Interviewer: How does a binder grip a surface where greasy side chains lie among charges and exposed backbone? That is the problem this site on dTDP-4-dehydrorhamnose 3,5-epimerase, from a Desulfobacterales bacterium, poses for a nanobody.

The target is: MVEISSRFEFTQLPLSGLYLIRRKRMGDGRGYLERLFCGRELTEAGWNGPIAQINQTYTAKAGTIRGMHFQCSPHAEKKLVICLKGKVFDVAIDIRKDSPTFLKWHGEILAPEYANALLIPEGFAHGFQTLTSDVLMLYCHSEFYAPESEAGIRFNDPGVGVHWPIEVADVSERDKKHPLVGRSS

The starting nanobody is: QVQLVESGGGSVQAGGSLRLSCAASGTTLIDYVIGWFRQAPGKEREGVAALTGVFGVKYYADSVKGRFTVSLDNAKNTVYLQMNSLKPEDTALYYCAASGNLYDLRLRPGNYDYWGQGTQVTVSA

A model of the two together, with the target as the first chain:
Amino acid sequence: MVEISSRFEFTQLPLSGLYLIRRKRMGDGRGYLERLFCGRELTEAGWNGPIAQINQTYTAKAGTIRGMHFQCSPHAEKKLVICLKGKVFDVAIDIRKDSPTFLKWHGEILAPEYANALLIPEGFAHGFQTLTSDVLMLYCHSEFYAPESEAGIRFNDPGVGVHWPIEVADVSERDKKHPLVGRSS
Amino acid sequence: QVQLVESGGGSVQAGGSLRLSCAASGTTLIDYVIGWFRQAPGKEREGVAALTGVFGVKYYADSVKGRFTVSLDNAKNTVYLQMNSLKPEDTALYYCAASGNLYDLRLRPGNYDYWGQGTQVTVSA
Repeated sequence: MVEISSRFEFTQLPLSGLYLIRRKRMGDGRGYLERLFCGRELTEAGWNGPIAQINQTYTAKAGTIRGMHFQCSPHAEKKLVICLKGKVFDVAIDIRKDSPTFLKWHGEILAPEYANALLIPEGFAHGFQTLTSDVLMLYCHSEFYAPESEAGIRFNDPGVGVHWPIEVADVSERDKKHPLVGRSS
Repeated sequence: QVQLVESGGGSVQAGGSLRLSCAASGTTLIDYVIGWFRQAPGKEREGVAALTGVFGVKYYADSVKGRFTVSLDNAKNTVYLQMNSLKPEDTALYYCAASGNLYDLRLRPGNYDYWGQGTQVTVSA
């Protein structure tokens, strides 16, 4: 692995093109500074171009699932996903038909104490389960919100087989109704 | 073998409507992106519309947006292209095509693995 950045450490994950990002905090007894995004340094993990939008979510209840979401091309997006408060199990599903990891999933625990993030390429669905109450998530998106291209995969699709680490406490009506992709004819 | 058969072409006056059908055998279209393409004489094949079956997302070329609608009847394993407010510029041989890449609705012919034979649409002034 060639390290390009003094502020980030990059780990390529088992799904093709999916990266775990670890931030290098700089600080002293008062606290720390950490870089959350750098358009130059994140090119190592496949982020090319500007941030189009930054969003934050607050989720009050542990066990809550949000996902699994994506936008279709030509409005497909990369996401940099950061947990700012609390802890989540963050999941990416590869939906690129020609990928060697098609319909495989990968989960990471994201929390501020780990100083970590997932950088998710285009062609992945994304979701998370809160593992604590009072979770704040920050998203950098490479593409504008395009509701006409928005789609999802059901969080409990048996053909994908995501293993959620705790009891599911809450899921929106929209997220309950996403289609299953693992079914055949 | 996946086979796609277009039908519903014909001649119509400008301002009229036609509905094209693309019936599939050897697979279920809900598991595919279905694209409509067209080719006028002497021109390159261009994309018209696409629909991802299982996700229900649709994408249209600018030249047809608001006039054409793509839809899937899963029970009949058939995709439709409803063409309204037809113009002479819409005259072409229309093809349906299928791709397994369910998130990618870009209208690039090279993304599509299976192709029908085409059905002619002629719009007179």

Designer: Every structure and binding effect here is computed, not measured. Numbering is sequential along each chain, not by antibody convention, and the parent is the best design so far.

Interviewer: Take tyrosine in place of Leu105, in the binder's CDR3. The leucine rests on target Cys72 and shares a backbone hydrogen bond with Ser73. Does predicted binding improve?

Designer: No, predicted binding declines steeply, and no reliable pose emerges. The larger ring may crowd that backbone pairing.

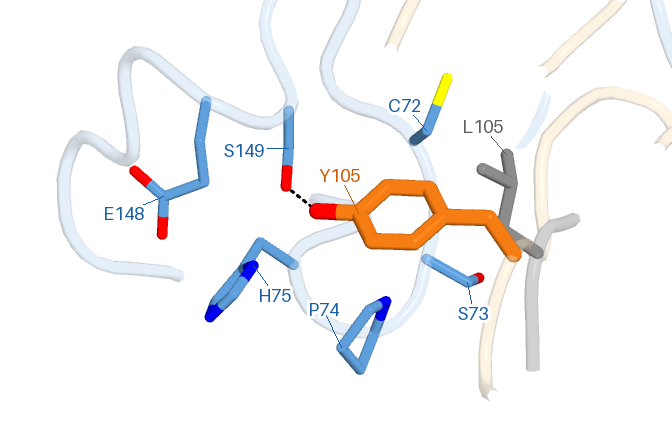
Tyrosine in place of Leu105 near target Cys72, Ser73 and Pro74, with the old side chain gray, the new orange and target residues blue. Here and below, any dashes link polar atoms that lie close in one sampled model; the text counts only contacts that most of the models share.

Interviewer: How do threonine in place of Asp31, in CDR1, and serine in place of Gly100, in CDR3, alter the interaction? The aspartate grazes target Ser184 and Ser185, the glycine target Lys97.

Designer: The predicted interaction is enhanced, so this mutant becomes the parent. Thr31 brushes target Ser185, Ser100 packs against target Lys97, and binder Leu102 gains contact with target Phe102. Closer CDR3 packing may help, but neither mutation can be credited alone.

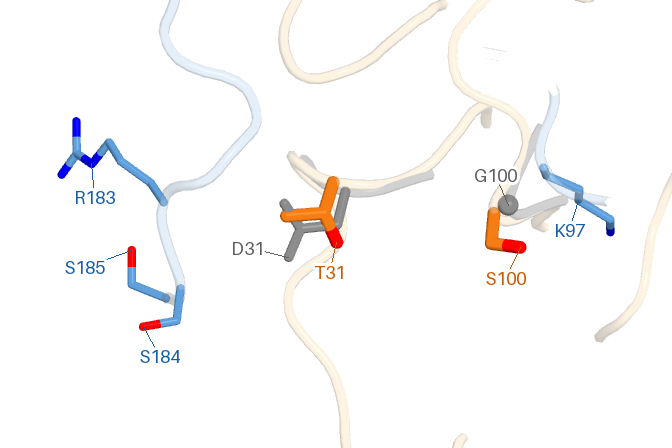
Threonine in place of Asp31 and serine in place of Gly100, with target Lys97, Ser184 and Ser185.

Interviewer: In CDR2, Val54 meets target Pro179, and Tyr59 target Pro74. With leucine in place of Val54 and proline in place of Tyr59, is it predicted to be a better binder?

Designer: No, it's predicted to be far poorer, with no dependable pose. Proline removes an aromatic ring and constrains the backbone, but this pair cannot isolate the cause.

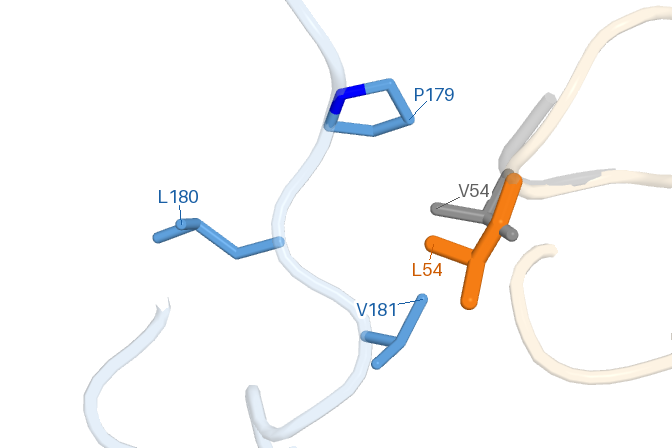
Leucine in place of Val54, laid onto the parent's pose near target Pro179 and Val181.

Interviewer: Does binding survive glutamine in place of Tyr103 and arginine in place of Asn111, both in CDR3? The tyrosine touches target Phe70, Cys72, Ala76, Ile95, Arg96 and Gly123, and hydrogen-bonds backbone to backbone with Ser73. The asparagine has no lasting contact.

Designer: No, it weakens drastically in the prediction, and the pose is uncertain. I suspect the loss of that well-surrounded ring, though the arginine could contribute.

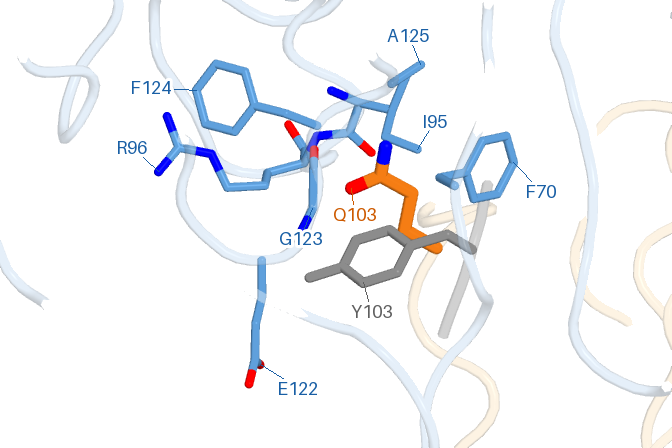
Glutamine in place of Tyr103, laid onto the parent's pose near target Phe70, Ile95 and Arg96.

Interviewer: Phe55, in CDR2, lies against target Phe70, Ala151, Gly152, Ile153, Pro179 and Val181. Should glycine in place of Phe55 leave binding intact or change it?

Designer: Change it, much for the worse, by prediction. The binder finds no convincing position, probably because glycine leaves that hydrophobic patch unfilled and loosens the loop.

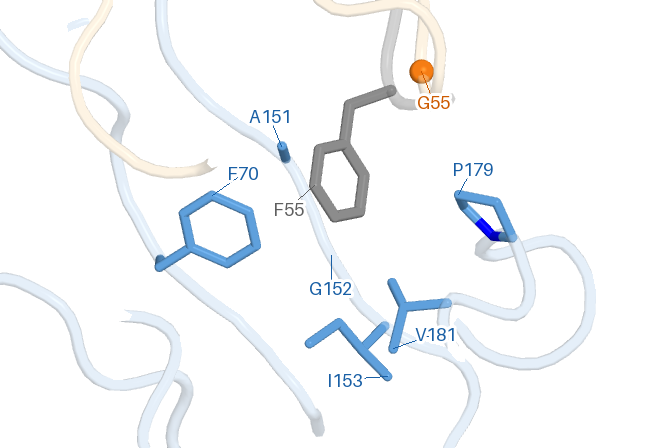
Glycine in place of Phe55, laid onto the parent's pose near target Phe70, Ile153 and Val181.

Interviewer: Thr52, also in CDR2, only skims target Cys72. Is the mutant with isoleucine in place of Thr52 predicted to bind less well?

Designer: Yes, far weaker binding is predicted, with no trustworthy pose. So faint a contact doesn't explain that; perhaps the threonine's size or hydroxyl supports the loop's shape.

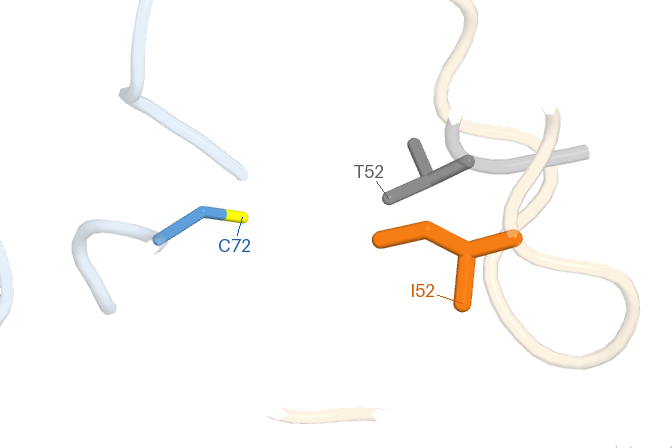
Isoleucine in place of Thr52, beside target Cys72.

Interviewer: In CDR3, Ser99 makes no consistent contact, while Arg106 leans on target Ser73 and Pro74. Do leucine in place of Ser99 and phenylalanine in place of Arg106 improve on the parent?

Designer: No, computed binding falls sharply, and the placement is unclear. Either bulky hydrophobic group might distort the loop.

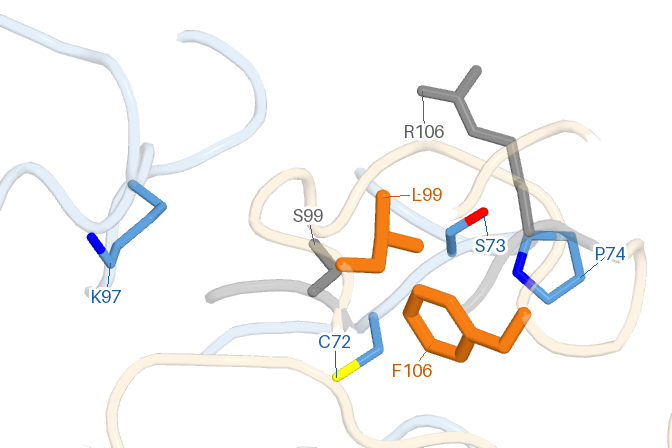
Phenylalanine in place of Arg106 and leucine in place of Ser99, with target Ser73, Pro74 and Lys97.

Interviewer: Thr28, in CDR1, sits against target Ser185. What does valine in place of Thr28 do?

Designer: The predicted interaction is diminished. That contact goes, as does the one between binder Phe55 and target Gly152. Valine has threonine's shape without the hydroxyl, so polarity may matter here.

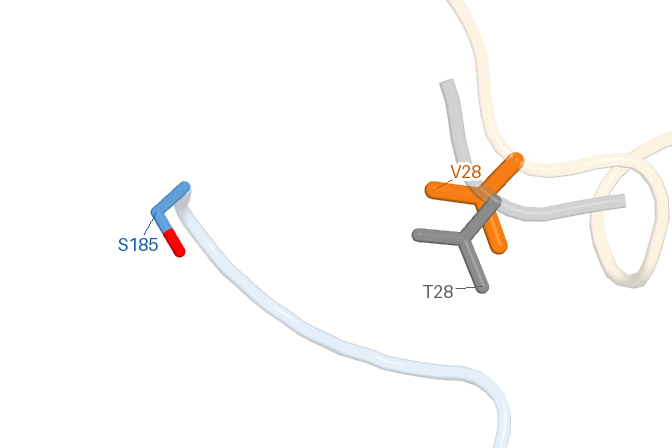
Valine in place of Thr28, with target Ser185.

Interviewer: Return to Tyr103, among target Phe70, Ile95 and their neighbours. Is lysine in place of Tyr103 predicted to make a better binder?

Designer: No, a much poorer one in the model, without a credible pose. This single mutation suggests that a flexible, charged chain cannot replace the ring in a largely nonpolar niche beside target Arg96.

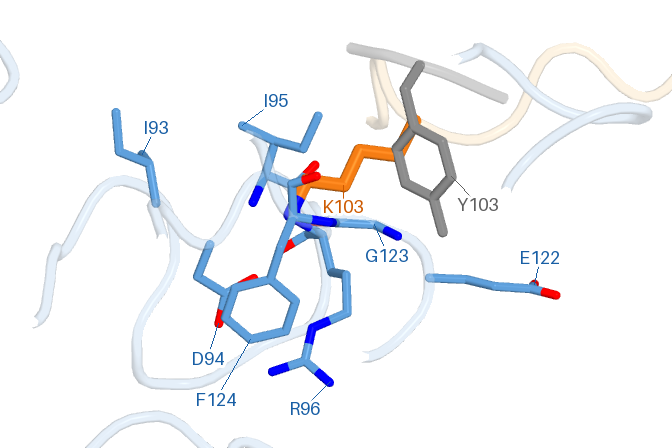
Lysine in place of Tyr103, laid onto the parent's pose near target Ile95, Arg96 and Gly123.

Interviewer: Asn101, in CDR3, lightly touches target Lys97. Does binding survive tryptophan in place of Asn101?

Designer: No, it is predicted to weaken greatly. The tryptophan reaches target Asp98, while binder Phe55 loses target Gly152. A large ring may be a poor partner for this charged edge.

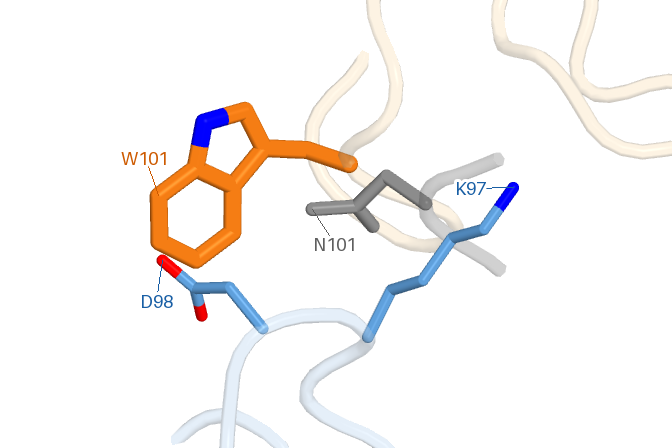
Tryptophan in place of Asn101, with target Lys97 and Asp98.

Interviewer: Asp104, in CDR3, contacts target Ser73, and Arg106 both Ser73 and Pro74. What should I expect from leucine in place of Asp104 with threonine in place of Arg106?

Designer: A large predicted change for the worse, leaving the pose unresolved. Both flank binder Leu105, so either might disturb its backbone bond.

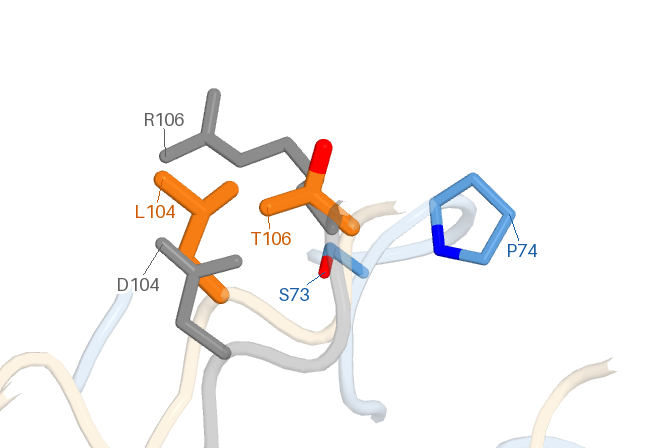
Threonine in place of Arg106 and leucine in place of Asp104, with target Ser73 and Pro74.

Interviewer: Would the mutant with serine in place of Tyr59, the ring on target Pro74, be expected to bind less well?

Designer: Yes, much weaker binding is predicted. Serine loses target Pro74, and binder Phe55 loses target Gly152. Aromatic rings stack well on proline, and serine is probably too short to compensate.

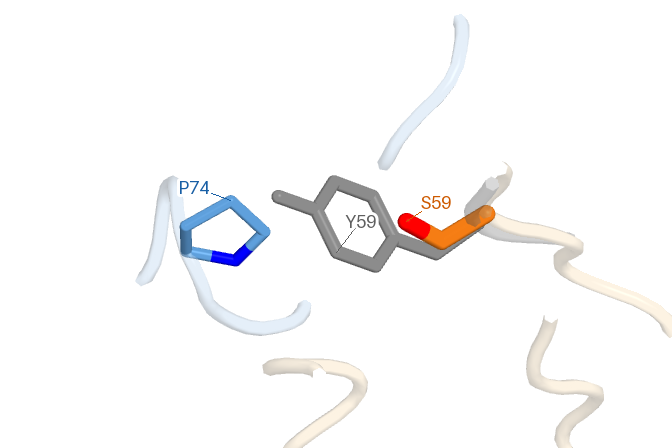
Serine in place of Tyr59, with target Pro74.

Interviewer: Back to Thr28, against target Ser185. Is computed binding improved by serine in place of Thr28?

Designer: No, predicted binding is on a par, and the parent stays. This mutant loses the same two contacts as the valine mutant, so those losses don't explain valine's decline. The retained hydroxyl is the likelier difference.

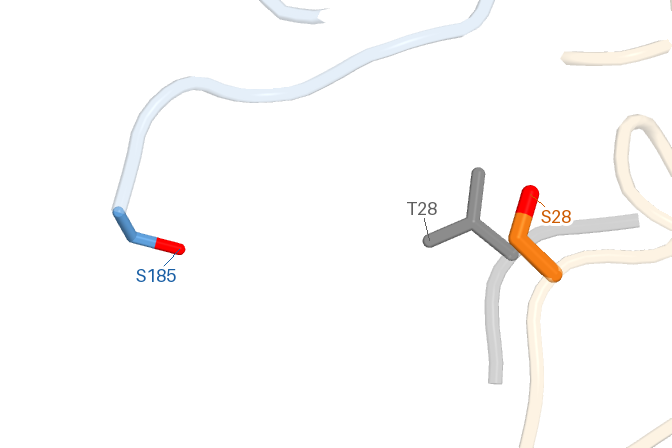
Serine in place of Thr28, with target Ser185.

Interviewer: The binder's Leu102, in CDR3, packs against the target's Phe102. How does proline in place of Leu102 alter things?

Designer: The modelled interaction is greatly diminished, and the pose shifts. Proline makes no stable contact. Binder Tyr103 picks up target Phe102 but loses Ala76, and binder Phe55 loses target Gly152 and Ile153. Proline probably reshapes the loop, unsettling both rings.

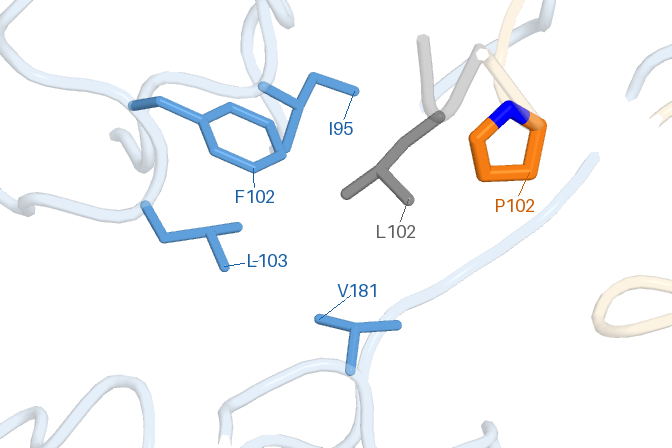
Proline in place of Leu102, with target Ile95, Phe102 and Val181.

Interviewer: Val54 touches target Pro179. With leucine in place of Val54 on its own, is the mutant predicted to be a better binder?

Designer: Yes, it's predicted to be the better binder, and it becomes the parent. Leucine keeps target Pro179 and adds Val181, its longer reach apparently covering more hydrophobic surface. That implicates the proline at binder position 59 in the earlier pair's decline.

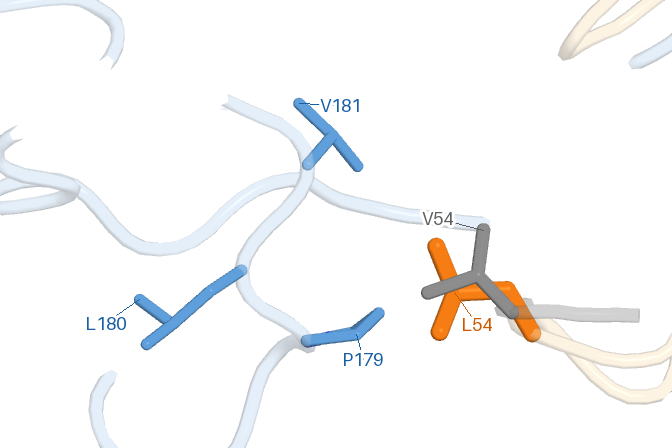
Leucine in place of Val54, with target Pro179, Leu180 and Val181.

Interviewer: Does binding survive methionine in place of Arg106, which lies along target Ser73 and Pro74?

Designer: Yes, about intact in the prediction, so the parent stays. Methionine keeps only Pro74, and binder Asn101 loses target Lys97. The charge seems dispensable, and a long, flexible chain may suffice.

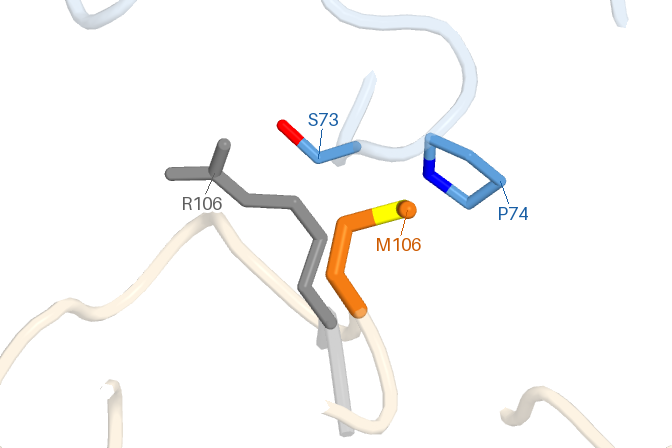
Methionine in place of Arg106, with target Ser73 and Pro74.

Interviewer: In this parent, Ser100 only grazes target Lys97. Should arginine in place of Ser100 leave binding intact or change it?

Designer: Change it, for the better, as computed, so it is carried forward. Arginine packs against target Lys97, which loses its contact with binder Asn101 and its salt bridge to binder Asp113. The long chains may lie together favorably, but with like charges adjacent, the contacts don't fully explain the gain.

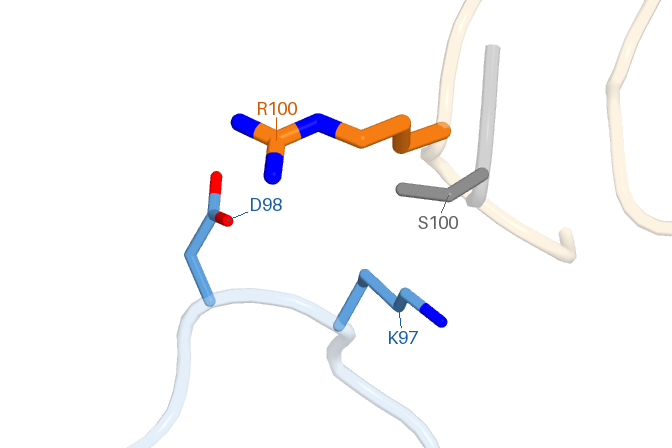
Arginine in place of Ser100, with target Lys97 and Asp98.

Interviewer: Which design is best overall?

Designer: That mutant, carrying Thr31, Leu54 and Arg100. It is predicted to bind far better than the start, with moderate confidence in its interface.

Its sequence is: QVQLVESGGGSVQAGGSLRLSCAASGTTLITYVIGWFRQAPGKEREGVAALTGLFGVKYYADSVKGRFTVSLDNAKNTVYLQMNSLKPEDTALYYCAASRNLYDLRLRPGNYDYWGQGTQVTVSA

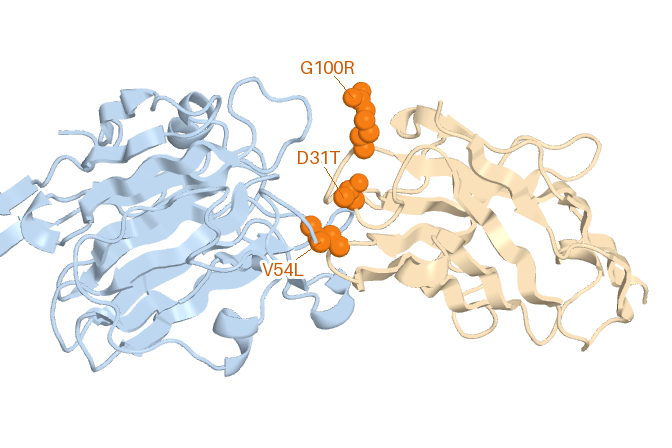
The final complex, target pale blue and binder pale orange, with side chains that differ from the start as orange spheres.

Interviewer: What does this target want from a binder?

Designer: The predictions favor aromatic anchors: binder Phe55 on the target patch around Phe70 and Ile153, binder Tyr103 between target Phe70 and Ile95, and binder Tyr59 on target Pro74. Binder Tyr103 and Leu105 also pair their backbones with target Ser73. Leucines suit binder positions 54, 102 and 105, against target Val181, Phe102 and Cys72 respectively.

Elsewhere on the binder, the predictions favor arginine at 100, arginine or methionine at 106, and a small hydroxyl-bearing residue at 28. They argue against replacing the anchors with small or charged residues, proline at 102 and probably 59, and extra bulk at 52, 101 or 105.